Nanobody variants against PhnA

The target is the PhnA protein from Oceanospirillaceae: MSRSHAHHQERTSGLSIFGKDLVRRSGAHCELCDAHRVALHIYEVPPAPKLPDLNDCLMLCDLCLDQIERPKRRDNNHWRCLNHAIWSDVPVVKMLAIAMLQQVAEEEPWALALFEQVYLTDDELRWQAQITLP

The starting binder is a nanobody (VHH): QVQLVESGGGLVQPGGSLRLSCAASGRGFRIFAMNWVRQPPGKGLEWVSGISWNGRITTYADSVEGRFTIIRDNDKKMVYLQMTSLKTEDTAVYYCARTYSDGPEPDYEGQGTQVTVSS

Backbone model:
């Protein structure tokens, strides 16, 4: 990637100012699969805004990150956690969970059935439409 | 896997109307936003219109807003583009495309349907 390594490091440093708030909100758990006592990372739901925004960020474990970033290696059984995550009170968690559910629903009847129960406000629909997962 | 077949194109005079259809097959049609894109002669692809997976949000390129209407029928797995007040610059091959989000997929499944607007 010719997008500079310096831009990535600068952005990651900018996101670290959210760390205290994100640890408090997540309770030091992965906000998708609820794993605890694992390494957690700040994940910025794509597409990244020009200025980092706490409301676009959540805490994810390595497994959830891998499962999002490598769709060819996806284990759809891992994503059973979406049965709970799509109802999250935290907007960005809900929206990412629904975006992942949409991908899993292409392959899994249980996920399609769950996706069909989803109700989104018009603003949430517009947000969902903008999320760009690999 | 959703497969898409476009139809309904033809030759029409300026000011005329035409309705394009896109028939989807395969599982999961209801989870995708659907789009129409077009390729005018000798030019690249141009996004025309989009509709959310549940049909509640529609969007249009400025050049077609007010003249074209995108509609979907999830029970029949169909997407339509109702075109009115057609202009010669609407001449193109029209494709439907699925996405999870805004913007079309880079790969289109169908052959498209030719719309020619000519006097």
């Amino acid at each position: 990637m010719s997008r500079s390594h310096a831009h990535h490091q600068e952005r990651t440093s900018g996101l670290s100012i959210f760390g205290k708030d994100l640890v408090r909100r997540s309770g030091a758990h992965c906000e998708l699969c609820d794993a605890h006592r694992v390494a957690l990372h700040i994940y910025e739901v794509p597409p990244a805004p020009k200025l980092p925004d706490l409301n676009d960020c959540l805490m994810l474990c390595d497994l959830c990150l891998d499962q999002i970033e490598r769709p060819k290696r996806r284990d759809n059984n891992h994503w059973r956690c979406l049965n709970h995550a799509i109802w999250s009170d935290v907007p960005v968690v809900k929206m990412l969970a629904i975006a992942m559910l949409q991908q899993v629903a292409e392959e899994e009847p249980w996920a399609l059935a769950l996706f069909e129960q989803v109700y989104l406000t018009d603003d949430e629909l517009r947000w969902q439409a903008q999320i760009t997962l690999p | 896997q959703v497969q898409l077949v476009e139809s309904g194109g033809g030759l029409v005079q300026p000011g005329g109307s035409l309705r394009l259809s896109c028939a989807a097959s395969g599982r999961g049609f209801r989870i995708f936003a659907m789009n129409w894109v077009r390729q005018p002669p000798g030019k690249g692809l141009e996004w025309v219109s989009g509709i959310s997976w549940n049909g509640r949000i529609t969007t249009y390129a400025d050049s077609v807003e007010g003249r074209f209407t995108i509609i979907r029928d999830n029970d029949k797995k169909m997407v339509y583009l109702q075109m009115t007040s057609l202009k010669t610059e609407d001449t193109a091959v029209y494709y439907c495309a699925r996405t999870y989000s805004d913007g079309p997929e880079p790969d289109y499944e169908g052959q498209g349907t030719q719309v020619t607007v000519s006097s």

The site lies near the target's C-terminus. It takes in helical residues between Q102 and E116, a loop from V118 to T121, a helix from D122 to Q130, and the loop residues I131 and T132.

Residues are numbered sequentially along each chain, not by an antibody scheme, and every change is in the binder. All structures and binding effects described here are computed predictions, not measurements.

Problem 1. What happens when the starting design receives I31→L in CDR1, with Y100→F and S101→V in CDR3?

Solution. Predicted affinity falls, and the start is retained. Neither design can be placed reliably on the target, so contacts cannot explain the difference.

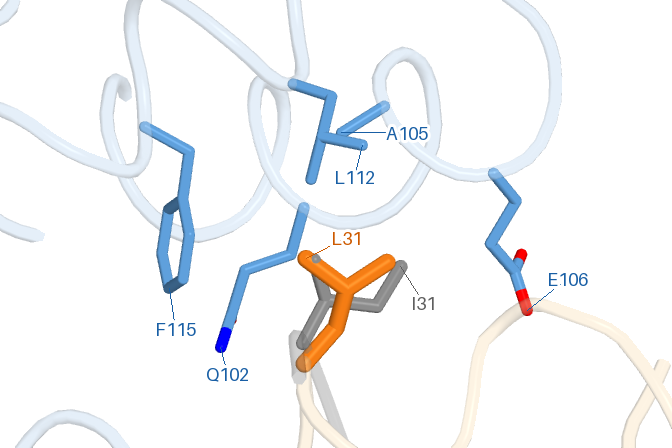
I31→L near target Q102, E106 and F115, with the old side chain gray, the new one orange and target residues blue. Dashes in these pictures mark polar contacts in a single prediction; the discussion ignores those that don't recur across predictions.

Problem 2. How does the start respond to I57→L in CDR2, with D102→L and P104→S in CDR3?

Solution. It is predicted to bind far more tightly, and all three changes carry forward. Where the binding mode was uncertain, binder L57 now rests against target L125 and R126. Binder L102 lies against target A129, their backbones sharing a hydrogen bond, while binder S104 only grazes target I131 and T132. Leucine may suit the nonpolar A129 better than a charged aspartate does, but the trial cannot credit any single change.

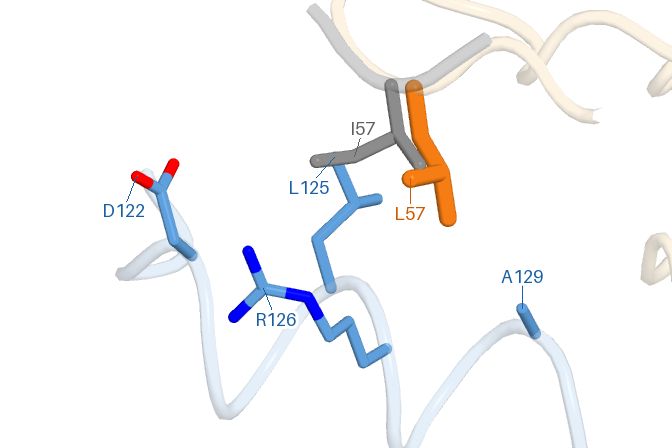
I57→L beside target D122, L125, R126 and A129.

Problem 3. Each trial builds on the best design so far. What does R98→Y, at the base of CDR3, do to it?

Solution. The change is predicted to be neutral and is not kept. Binder R98 forms a salt bridge with target E106, whereas tyrosine finds no lasting partner. Binder I31 gains contact with target Q102, which may offset the loss, or the bridge may simply contribute little.

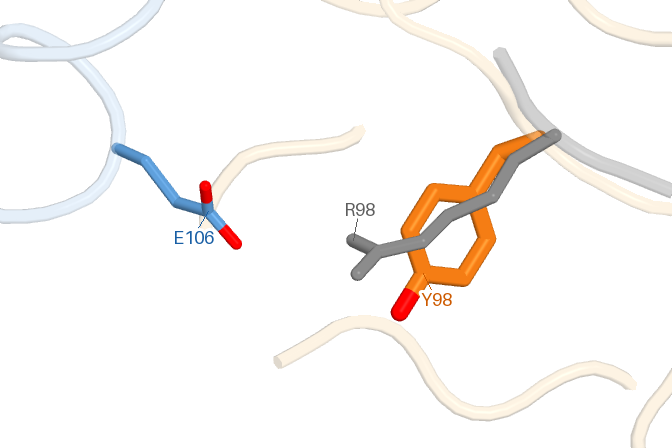
R98→Y beside target E106.

Problem 4. What follows from L57→Y in CDR2?

Solution. Predicted affinity holds about steady, so leucine stays. Both side chains lie against target L125 and R126, and tyrosine also reaches A129. This helix face appears to have room for a ring without rewarding it.

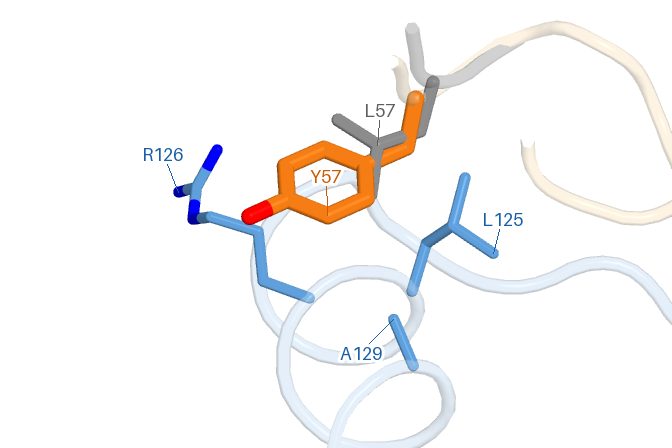
L57→Y with target L125, R126 and A129.

Problem 5. How does R56→K, in CDR2, compare?

Solution. It scores below the best design so far. Binder R56 makes a salt bridge with target D122, hydrogen-bonds to the L120 backbone and leans on L125. Lysine merely brushes target Y119 and L125. Positive charge alone seems insufficient, probably because arginine's broad guanidinium group can engage a carboxylate and a backbone carbonyl together.

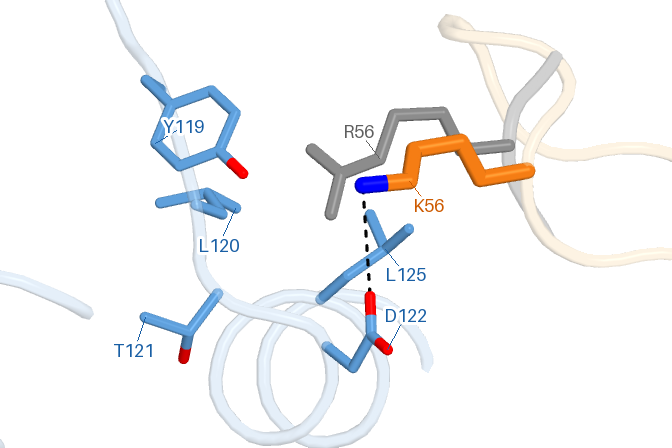
R56→K with target Y119, L120, D122 and L125.

Problem 6. What if R56→K is combined with N54→Y in CDR2 and G103→S in CDR3?

Solution. The combination is computed to be strongly unfavorable. Binder Y54 meets target L125 more fully than asparagine does, and K56 keeps the D122 salt bridge here but still lacks the bond to L120. Binder S103 hydrogen-bonds to target Q130, replacing glycine's backbone bond with A129. Binder Y100 and S101 also lose their links to target Q128 and A129, respectively. The lost backbone bonds may matter most, though the changes cannot be separated.

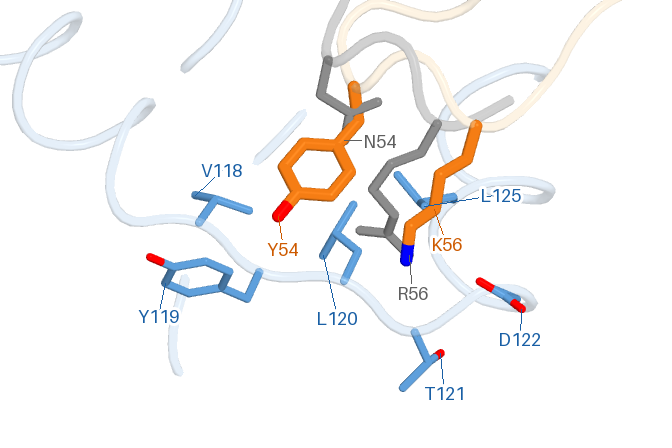
R56→K and N54→Y near target Y119, L120, D122 and L125.

Problem 7. What is the effect of G28→T in CDR1?

Solution. Predicted affinity rises, and T28 is carried forward. Glycine has no stable contact with the target, while threonine settles against target E106. Its short, branched side chain plausibly adds contact surface and may also restrain the loop.

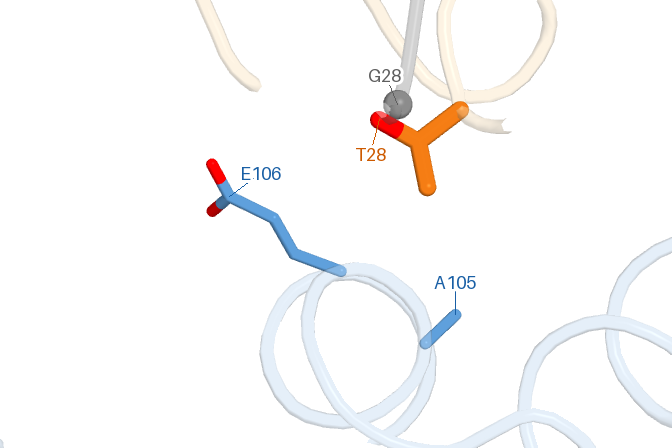
G28→T beside target A105 and E106.

Problem 8. How does S104→G in CDR3 fare?

Solution. It scores about level with the best design so far, and serine stays. Serine only skims target I131 and T132, and glycine skims T132, suggesting that this side chain contributes little.

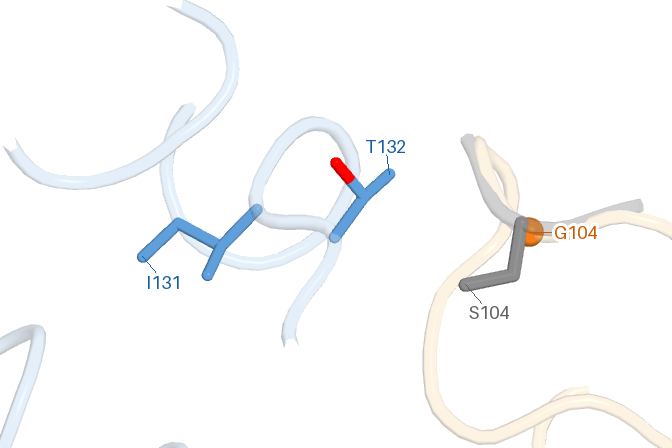
S104→G near target I131 and T132.

Problem 9. What does Y100→V in CDR3 do?

Solution. The variant is predicted to bind far more weakly. Binder Y100 lies against target Q102 and Q103, hydrogen-bonds to E106, and uses its backbone to bond with Q102 and Q128. Valine retains only the Q102 interactions, presumably because it is short and has no hydroxyl. Target E106 also loses contact with binder I31 and sits near the like charge of binder D107. New contacts from binder T28 and I31 to target L112 evidently do not compensate.

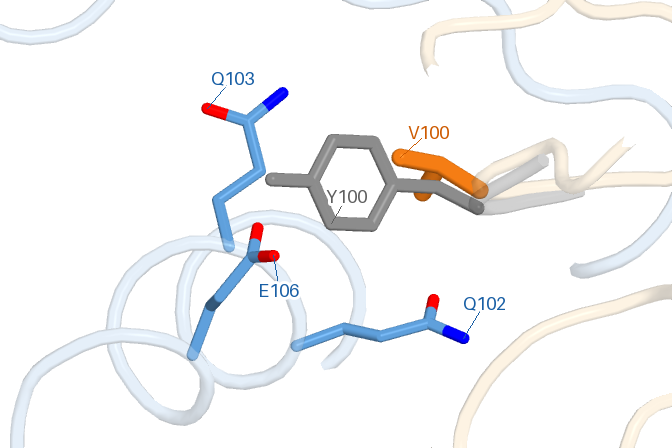
Y100→V with target Q102, Q103 and E106.

Problem 10. What about Y100→S at the same position?

Solution. Predicted affinity falls sharply. Serine holds none of tyrosine's contacts, and binder L102 and G103 lose their backbone bonds with target A129. Binder I31 trades target E106 for L112, while binder R27 and W53 gain interactions with target L112 and Q128, respectively. A hydroxyl without the ring's reach seems inadequate, and tyrosine may also help position the rest of CDR3.

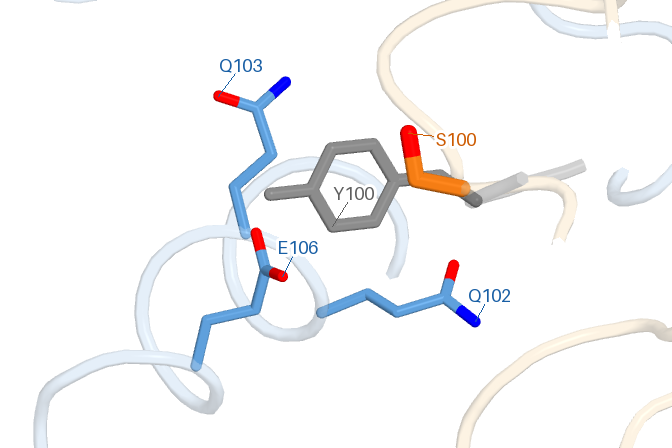
Y100→S with target Q102, Q103 and E106.

Problem 11. How does the design respond to R56→S in CDR2?

Solution. The change is predicted to be highly deleterious. Serine gives up arginine's salt bridge to target D122, its bond to the L120 backbone and its contact with Y119, scarcely reaching L125. Binder Y100 also loses its backbone bond to target Q128. The penalty exceeds lysine's, consistent with losing both length and charge.

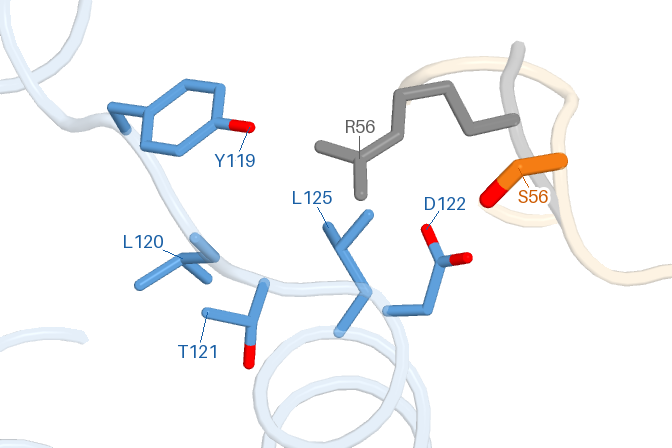
R56→S with target Y119, L120, D122 and L125.

Problem 12. What results from one change in each CDR: A33→G, W53→F and S101→N?

Solution. The variant scores far below the best design so far. Binder position 33 has no persistent target contact either way. Binder F53 keeps tryptophan's contacts with target F115, L120 and Q128 and adds L125. Binder N101 keeps serine's contact with target A129 and its bond to the I131 backbone, but loses Q128. These modest differences do not explain so large a drop, and no one change can be blamed.

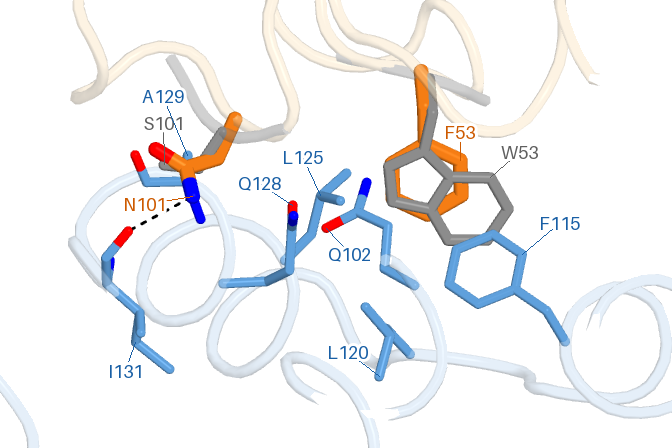
W53→F and S101→N among target F115, L120, Q128, A129 and I131.

Problem 13. What happens with N54→D in CDR2, plus S104→G and D107→K in CDR3?

Solution. Together they are predicted to be neutral, and none is kept. Binder D54 touches target L125 more lightly than asparagine does, G104 loses serine's faint contacts, and position 107 stays unengaged with either charge. Binder S52 gains contact with target L125, and binder R56 adds a hydrogen bond to target Y119. The small gains and losses may cancel.

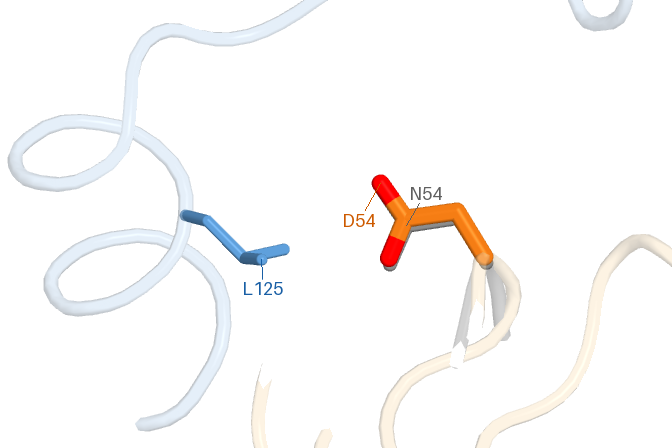
N54→D beside target L125.

Problem 14. How do W53→N and R56→F in CDR2 fare alongside Y100→H in CDR3?

Solution. The set is computed to be very unfavorable. The binder shifts on the target, and its N53 only grazes target Q102 and F115, where tryptophan lay against F115, L120 and Q128. Binder F56 contacts target D122, L125 and R126 without arginine's polar bonds, and H100 keeps only target E106 among tyrosine's partners. Binder L57 and S101 lose contacts with the target's D122–Q130 helix, although binder N54 gains a bond to its backbone. Several anchors probably weaken at once, in unknown shares.

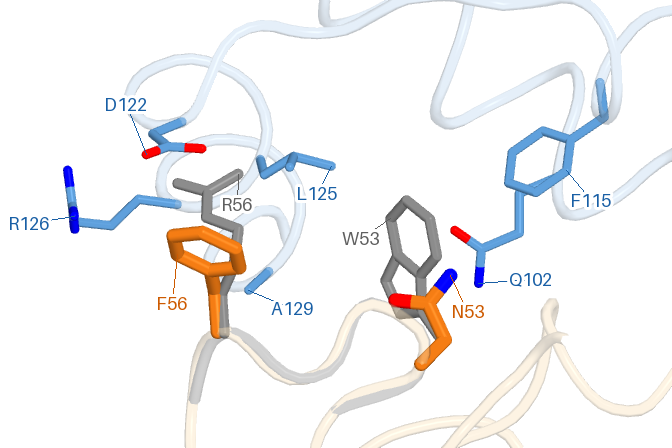
R56→F and W53→N near target F115, D122, L125 and R126, with the old binder overlaid on the new pose.

Problem 15. What is the effect of G103→A in CDR3?

Solution. The change is predicted to be beneficial and is kept. Alanine preserves glycine's backbone hydrogen bond with target A129 and adds contact with Q130. Serine in trial 6 also reaches Q130 but lacks that backbone bond, albeit alongside other changes. A methyl group seems to add surface without disturbing the backbone pairing.

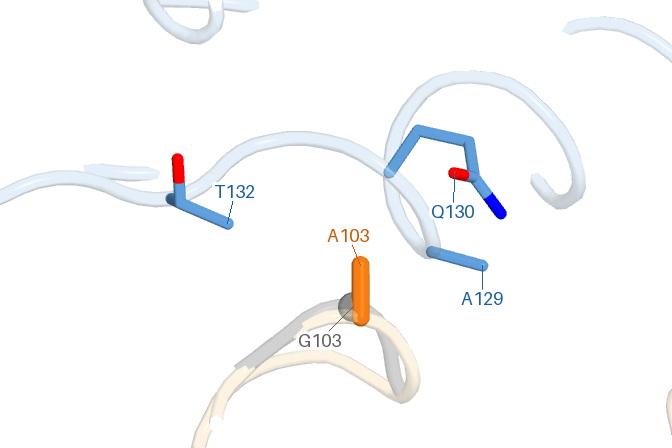
G103→A with target A129, Q130 and T132.

The best design overall carries G28→T, I57→L, D102→L, G103→A and P104→S. Its interface is modelled with confidence, and it is predicted to bind far more tightly than the start.

Its sequence is: QVQLVESGGGLVQPGGSLRLSCAASGRTFRIFAMNWVRQPPGKGLEWVSGISWNGRLTTYADSVEGRFTIIRDNDKKMVYLQMTSLKTEDTAVYYCARTYSLASEPDYEGQGTQVTVSS

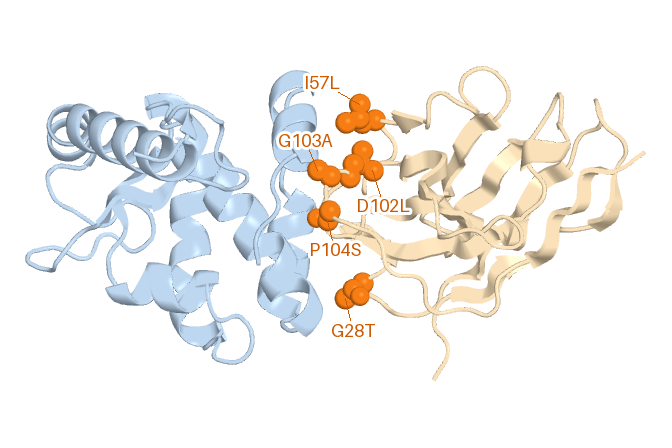
The whole final complex, with the target pale blue, the binder pale orange and side chains that differ from the start as orange spheres.

Against this target, the predictions most clearly favor two binder anchors. One is arginine at 56, joining target D122 and the L120 backbone, and the other is tyrosine at 100, spanning target Q102, Q103 and E106. They also favor a CDR3 backbone bonded to target A129, with alanine at 103 against Q130, and threonine at 28 against target E106. Binder position 57 accepts leucine or tyrosine over target L125 and R126. Leucine at 102, tryptophan at 53 against target F115, and serine at 101 belong to the favored interface too, though their evidence comes only from combined changes.

Binder positions 98 and 104 appear tolerant, as do 54 and 107 in one combination. The predictions argue against shrinking either anchor or treating lysine as a substitute for R56, and they suggest avoiding changes that break CDR3's backbone bonds to target Q128 and A129.